# A nanobody against a Rhodoblastus HdeA/HdeB family chaperone

The target was an HdeA/HdeB family chaperone from Rhodoblastus.

Target sequence: MKKTAICLALGLALAPTVSSAQLMIDTTKITCGEFVAMSPADADMVASWFSGWFNQKLGYTLVDLEAFHRNTANIAKYCAANPKDQLFGVVQAAVNQAVKKQ

Starting nanobody, numbered sequentially along the chain: QVQLVESGGGLVQAGGSLRLSCAASGSLSGLLAMGWYRQAPGKQRELVAVISSAGRTFYADSVEGRSTISSDNAKNTVYLQLSSLKPEDTAVYYCNADILRYGPTREYYDYWGQGTQVTVSS

Folding the sequences together gives this model.
């Protein structure tokens, strides 16, 4: 009887169970302070969502990616100085101003 | 419940440098960002620099390229390095912390230090 069980203990003892993964965000309630505290990846995801939301409302299907990144950075800079503002309103105001220039 | 204590201000000659420190104590749960603002006599308080809890940094145009904000999370301390100082940088510099806590409602807390004077002589 010769079963040397190879203990391929993969060293996963510290792996937690999957955390509670359901995160729901009401985009009308995101504050500027929360936006600047997001990771860059989360901030880009939120900015992309607003870009799609407002572009759909305006009937636009083309996205200038350089302008998108510049506008996102400008909004983040505004938000750092105005942490109590609601992000949705800040983006709406920026969109309204851009439409006016046309 | 949060106290912010600034240090490192003083008199410096134009072209010189200063490092401001802000030590935070108390409950920082829900911290979104810490930053530096300044107010010169007869002027409105203005942003200088912010560091978010994600480590993102933001600077006012007037100090961009001449300032660096950083944090030492082990010490709950935020630093502002100012260089190439000009007489127009003369102001009281205030540390700020923005905290948002989620209870039954969103509760926003805005904490300020006492301020530290920076004076830049020509």

All structures and effects on binding were predicted by computer, and none was measured.

## The helical face and its neighbouring loops

The first trial was p.Leu32Tyr/p.Phe58Ala. In CDR1, Leu32 lay against the target's Gly33, Glu34 and Ala37, while Phe58 in CDR2 covered its Val36, Ala76, Lys77 and Ala80. Predicted affinity fell sharply, and the variant could not be placed reliably. Tyrosine may have crowded one site, or alanine left a hollow at the other, but the pair did not separate these possibilities.

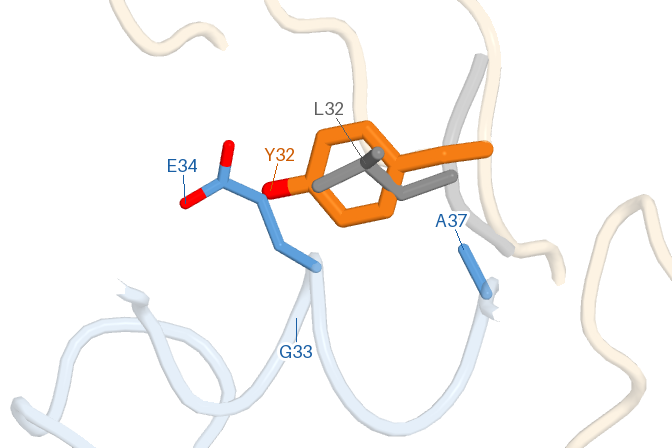
The p.Leu32Tyr variant laid onto the earlier pose, with the old side chain gray, the new one orange and the target's Gly33, Glu34 and Ala37 blue. These views use one predicted model apiece and draw its polar contacts as dashes; the text goes by what most predictions agree on, which may be fewer bonds.

Next, p.Tyr108Phe removed the hydroxyl from a CDR3 ring resting on the target's Pro83 and Lys84. The result was a predicted loss. Phenylalanine touched the same residues, so the contacts did not explain it.

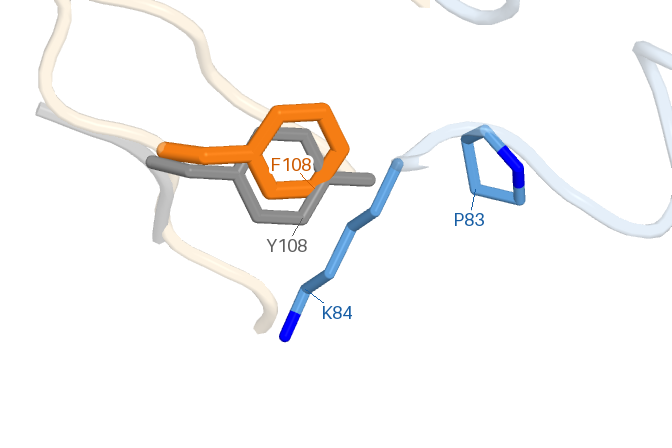
The p.Tyr108Phe mutation beside the target's Pro83 and Lys84.

With p.Arg56Gln, CDR2 gave up an arginine that hydrogen-bonded to the backbone of the target's Phe35. Predicted affinity fell, and no dependable pose emerged. The shorter, neutral glutamine may have been unable to reach that backbone.

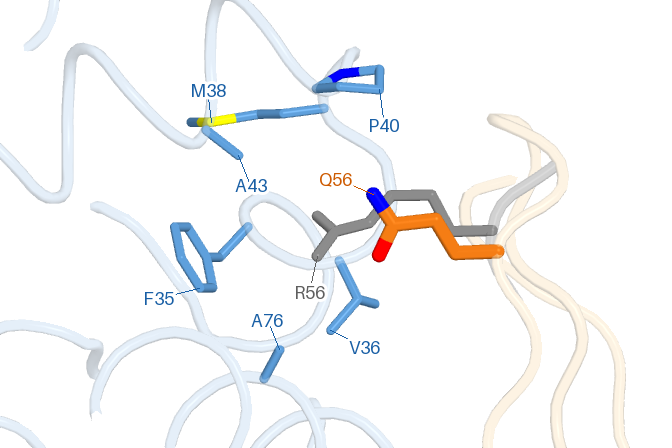
The p.Arg56Gln mutation near the target's Phe35, Val36 and Met38.

The mutations p.Tyr102Arg/p.Tyr108Trp replaced two CDR3 tyrosines, the first hydrogen-bonded to the target's Glu34 and the second lying on its Pro83 and Lys84. Predicted affinity held level, and the starting design remained the parent sequence. Arg102 formed a salt bridge with Glu34 and Trp108 extended its packing to the target's Thr31, while the binder's Arg106 stopped packing against the target's Lys29. Either both mutations were neutral or their effects cancelled.

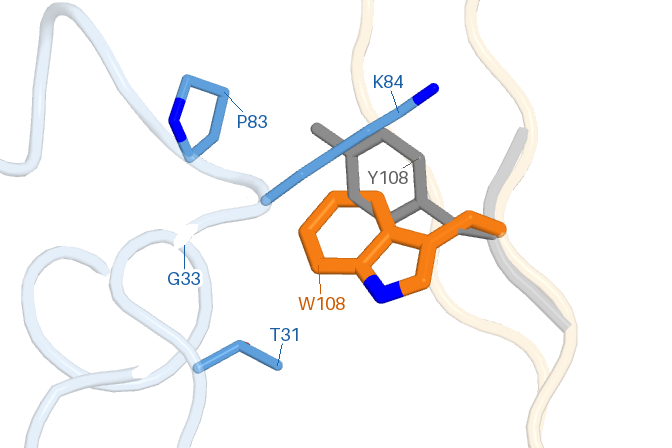
The p.Tyr108Trp mutation with the target's Thr31, Gly33, Pro83 and Lys84.

In p.Leu32Ile, the leucine over the target's Gly33, Glu34 and Ala37 was exchanged for its isomer. A large predicted loss followed, with no trustworthy placement of the binder. Isoleucine is similarly hydrophobic but branches closer to the backbone, which suggested that shape mattered on this stretch of helix.

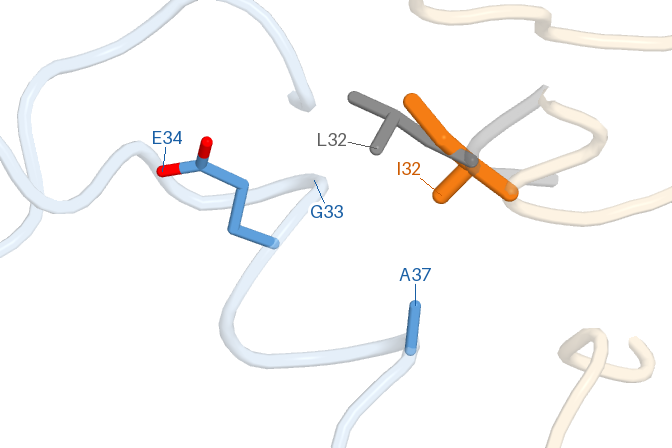
The p.Leu32Ile mutation against the target's Gly33, Glu34 and Ala37.

## Around the target's Glu34 and Pro83

The p.Tyr102Arg mutation was then tried alone, again replacing the tyrosine hydrogen-bonded to the target's Glu34. Predicted affinity rose, and this variant became the parent sequence. Arg102 made a salt bridge to Glu34, although the binder's Arg106 and Tyr108 lost their packing on the target's Lys29 and Lys84, respectively. Charge pairing probably suited the carboxylate better than a neutral hydroxyl did, and the tryptophan in the earlier pair had apparently offset that benefit.

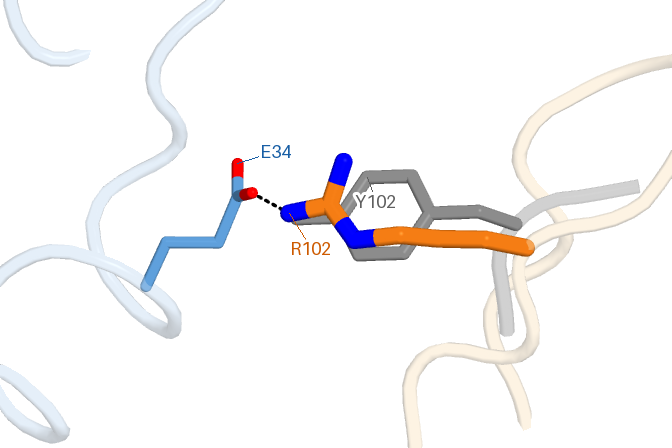
The p.Tyr102Arg mutation beside the target's Glu34.

Also in CDR3, p.Asp98Leu changed an aspartate that sat against the target's Pro83. This brought a predicted gain and was carried forward. Leu98 kept the proline contact, the binder's Arg106 now packed against the target's Lys29 and Glu34, and Tyr108 returned to Lys84. A proline ring offers a carboxylate no hydrogen bond, so a hydrocarbon side chain was probably the better neighbour.

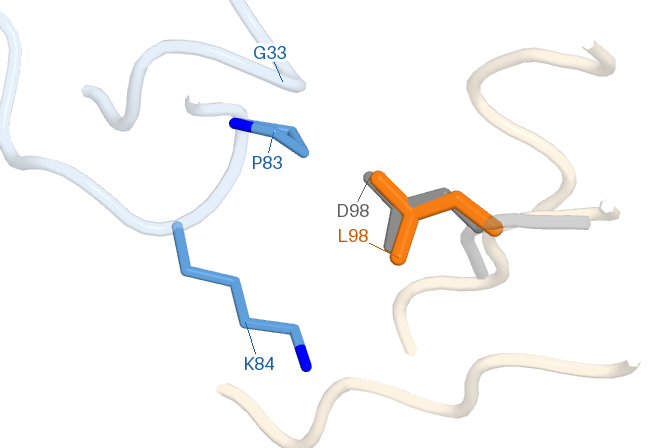
The p.Asp98Leu mutation with the target's Gly33, Pro83 and Lys84.

The next trial was p.Ala33Leu/p.Tyr108Phe. Ala33 in CDR1 had no lasting contact, while Tyr108 by now hydrogen-bonded to the target's Thr31 and packed against both it and Lys84. Predicted affinity rose, and both mutations entered the parent sequence. Leu33 reached the target's Val36 and Pro83, and Phe108 kept the packing without the hydrogen bond. The binder's Leu32 also gained contact with the target's Glu34, and its Ala54 with Ala37. Leucine filling a nonpolar gap was a plausible cause, since p.Tyr108Phe alone had given a predicted loss. The background had changed, however, so neither mutation could be credited separately.

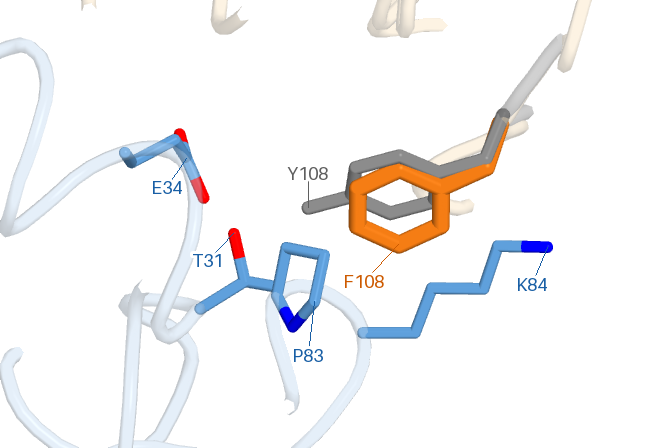
The p.Tyr108Phe mutation with the target's Thr31, Glu34, Pro83 and Lys84.

## CDR3 and CDR2 along the target's helices

With p.Gly103Arg, a positive charge went into a CDR3 position that had no persistent contact with the target. Predicted affinity was essentially unchanged, and the mutation was not kept. Arg103 found no partner, and the binder's Arg106 lost its packing on the target's Lys29 and Glu34 at no evident cost.

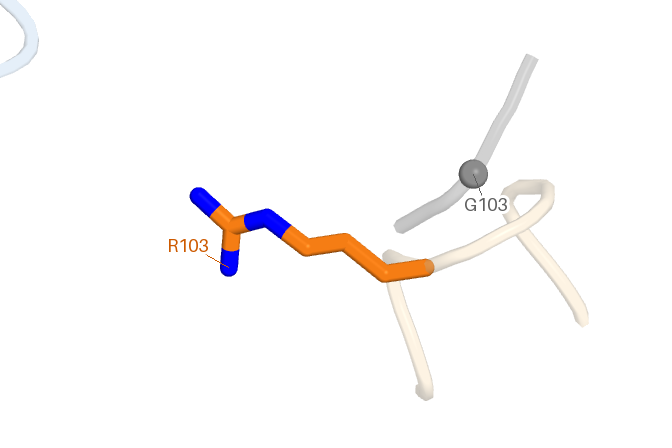
The p.Gly103Arg mutation, with the old binder laid onto the new pose and no target residue close enough to draw.

Nearby, p.Thr105Arg replaced a threonine that likewise stood clear of the target. There was neither a predicted gain nor a loss, so the parent sequence stayed. Arg105 made no stable contact, and the binder's Arg106 no longer packed on the target's Glu34. Positive charge seemed useful only within reach of a partner.

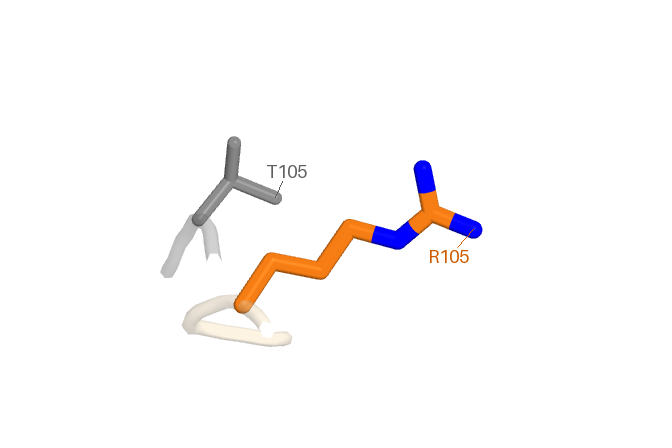
The p.Thr105Arg mutation, with no target residue close enough to draw.

The pair p.Phe58Met/p.Arg106Tyr altered the ring covering the target's Val36, Ala76, Lys77 and Ala80, together with an arginine that hydrogen-bonded to the target's Lys29 backbone, formed a salt bridge with Glu34 and packed against both. Predicted affinity dropped steeply, leaving no reliable pose. Methionine lacks a flat ring and tyrosine a positive charge, and either change could have been responsible.

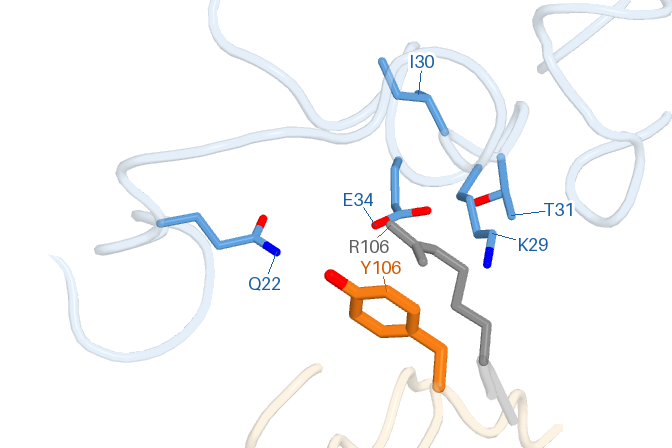
The p.Arg106Tyr variant laid onto the earlier pose, near the target's Lys29, Thr31 and Glu34.

## CDR1 and the CDR3 contacts

In CDR1, p.Leu28Ala trimmed a leucine with no regular target contact. Predicted affinity stayed about the same, and the parent sequence was retained. Ala28 did not engage the target either, consistent with a position outside the interface.

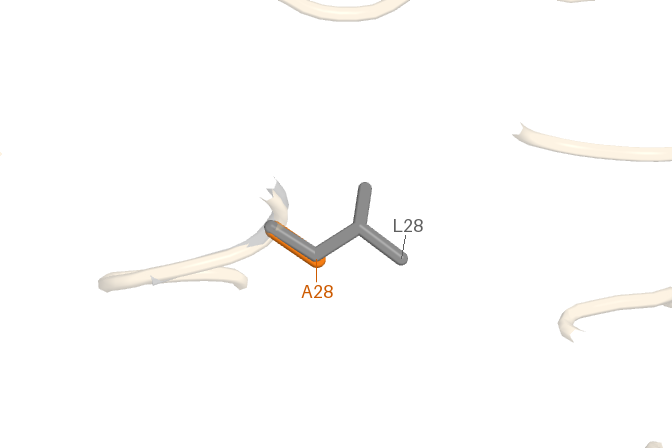
The p.Leu28Ala mutation, with the old binder laid onto the new pose and no target residue close enough to draw.

Back in CDR3, p.Leu98Tyr enlarged the side chain resting on the target's Pro83. The outcome was a predicted loss. Tyr98 touched Lys84 as well as Pro83, but the binder's Ala54 left the target's Ala37, and Arg106 lost its packing on Lys29 and Glu34. The ring may have shifted the binder slightly. Of the three residues tried here, leucine seemed to combine nonpolar character and size best.

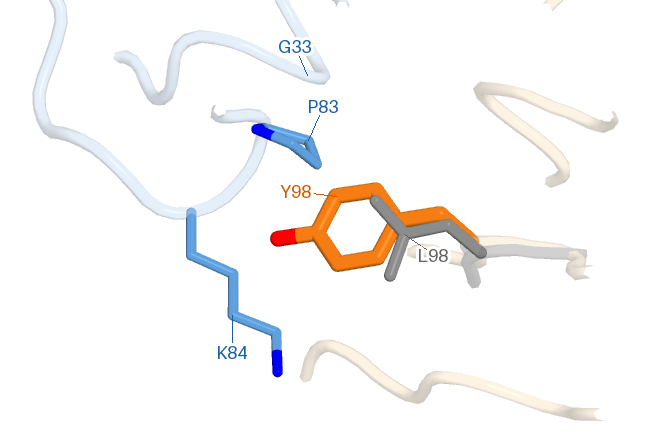
The p.Leu98Tyr mutation with the target's Gly33, Pro83 and Lys84.

The p.Ser29Glu mutation put an acid in place of a CDR1 serine that made no sustained contact. It left predicted affinity much as it was and was not adopted. Glu29 also lacked a steady partner and probably faced solvent.

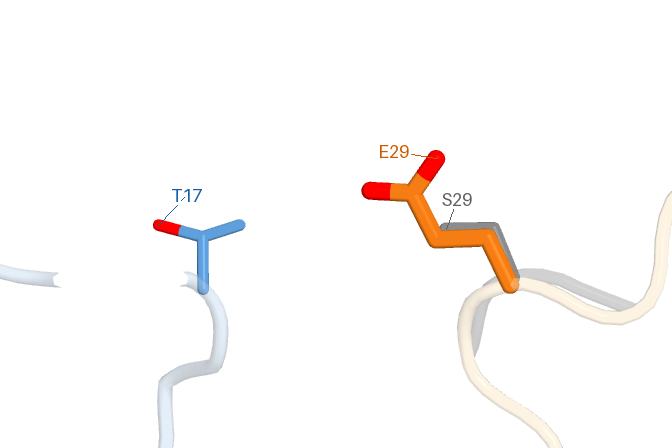
The p.Ser29Glu mutation with the target's Thr17.

Then came p.Gly30Glu/p.Arg106Thr, changing a CDR1 glycine without lasting contacts and the arginine that held the target's Lys29 and Glu34. The predicted loss was large. Neither new residue engaged the target consistently. Losing the arginine's salt bridge and backbone hydrogen bond was the likelier cause, though replacing glycine could also have strained CDR1.

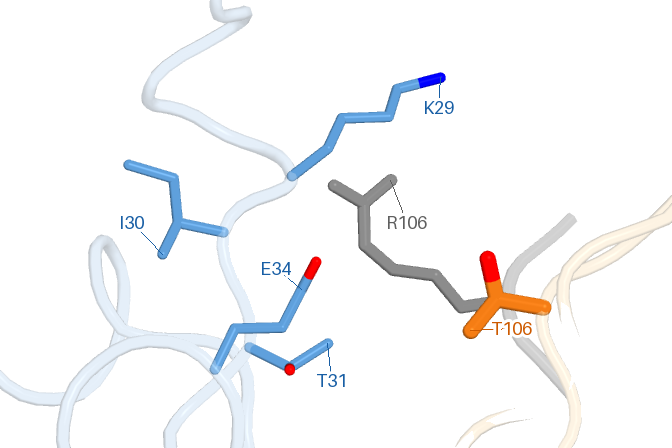
The p.Arg106Thr mutation near the target's Lys29, Ile30, Thr31 and Glu34.

## CDR2 over the target's Val36 and Ala37

With p.Ala54Ser, a hydroxyl was added to the binder residue touching the target's Ala37. Predicted affinity showed no real change, and the parent sequence kept alanine. Ser54 hydrogen-bonded to the backbone of the target's Ala37 and Met38. The binder's Arg56 also regained its bond to the target's Phe35 backbone, and the Tyr59 backbone its bond to Lys77. These bonds may have done little more than replace bonds to water.

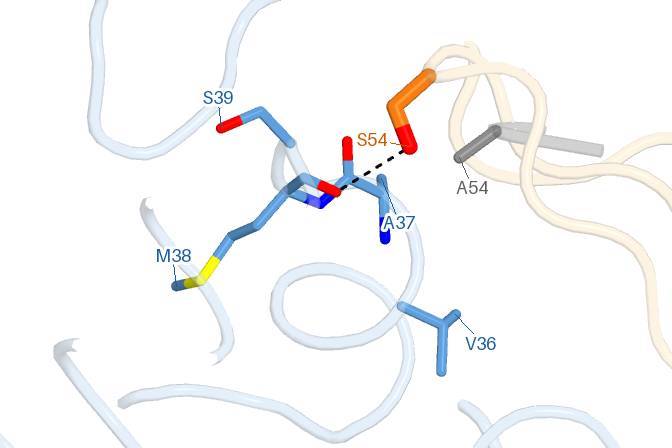
The p.Ala54Ser mutation beside the target's Val36, Ala37, Met38 and Ser39.

The p.Phe58Ile mutation exchanged the ring over the target's Val36, Ala76, Lys77 and Ala80 for a branched aliphatic group. Predicted affinity fell a long way. Ile58 touched the same residues, while the binder's Leu47 gained the target's Ala80 and Arg56 bonded to the Phe35 backbone. However, the binder's Leu33 came off Pro83, Ala54 came off Ala37, and Ser52 lost its hydrogen bond to the Val36 backbone. The broad ring probably seated the binder in a way isoleucine could not, which also fitted the predicted losses in the pairs containing Ala58 and Met58.

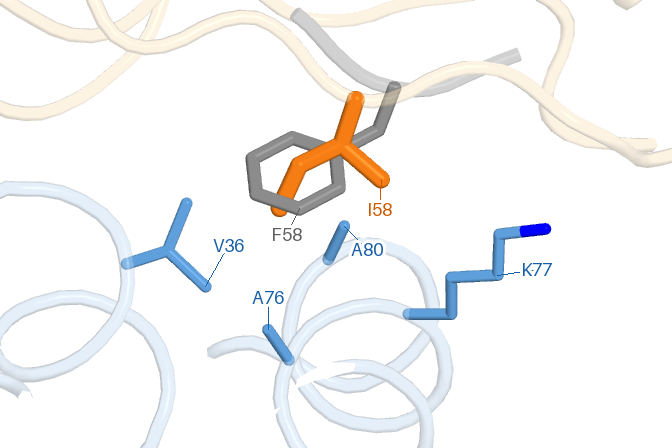
The p.Phe58Ile mutation against the target's Val36, Ala76, Lys77 and Ala80.

In p.Leu28Trp/p.Ser52Val, a non-contacting CDR1 leucine was changed along with the CDR2 serine that hydrogen-bonded to the target's Val36 backbone and touched Ala37. A large predicted loss resulted. Trp28 stayed away from the target, while Val52 packed against Val36 and Ala37 without the hydrogen bond. The binder's Leu32 and Ala54 lost Ala37, and Leu33 lost Val36. Valine crowding a small polar site seemed the likelier explanation, but tolerance of alanine at position 28 did not rule out an effect of tryptophan.

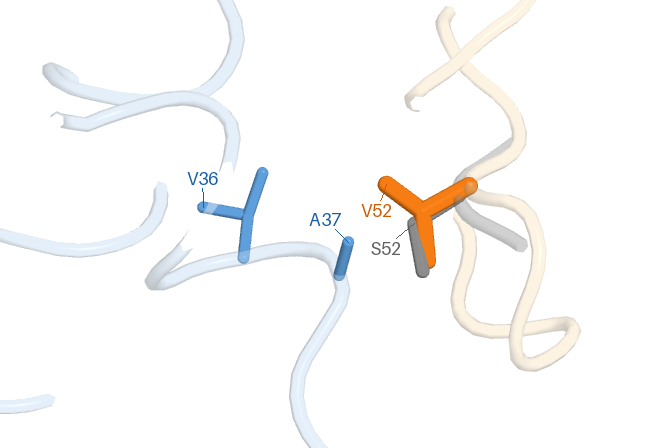
The p.Ser52Val mutation beside the target's Val36 and Ala37.

## The complex as a whole

The best design carried p.Ala33Leu/p.Asp98Leu/p.Tyr102Arg/p.Tyr108Phe. It showed a large predicted gain over the start, and its interface was modelled with moderate confidence.

Final nanobody: QVQLVESGGGLVQAGGSLRLSCAASGSLSGLLLMGWYRQAPGKQRELVAVISSAGRTFYADSVEGRSTISSDNAKNTVYLQLSSLKPEDTAVYYCNALILRRGPTREFYDYWGQGTQVTVSS

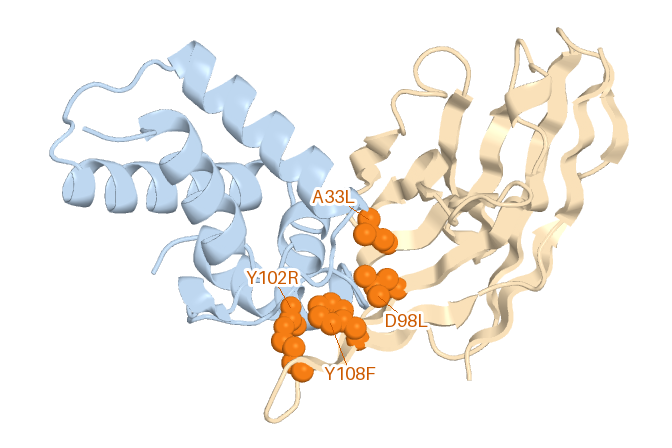
The whole final complex, with the target pale blue, the binder pale orange and the side chains that differ from the start as orange spheres.

The predictions favored closely fitted nonpolar side chains at the centre: the binder's Phe58 across the target's Val36, Ala76, Lys77 and Ala80, Leu32 over Gly33, Glu34 and Ala37, and Leu98 on Pro83. Leu33 between the target's Val36 and Pro83 and Phe108 on Thr31 and Lys84 were supported only as a pair.

Around this core, the predictions favored complementary charges and backbone hydrogen bonds. The binder's Arg102 and Arg106 paired with the target's Glu34, and Ser52 bonded to its Val36 backbone, although Arg106 and Ser52 were only ever replaced alongside other mutations. Arginine was preferred to glutamine at binder position 56 in the starting design. The binder's Asp61 and Glu64 met the target's Lys77, and Asp110 met Lys84, but these salt bridges went untested.

The predictions argued against isoleucine at binder positions 32 and 58, aspartate or tyrosine at 98, and probably any loss of the long cation at 106 or the small hydroxyl at 52. Charges placed out of reach of a partner, and extra hydrogen bonds from position 54, brought no predicted gain.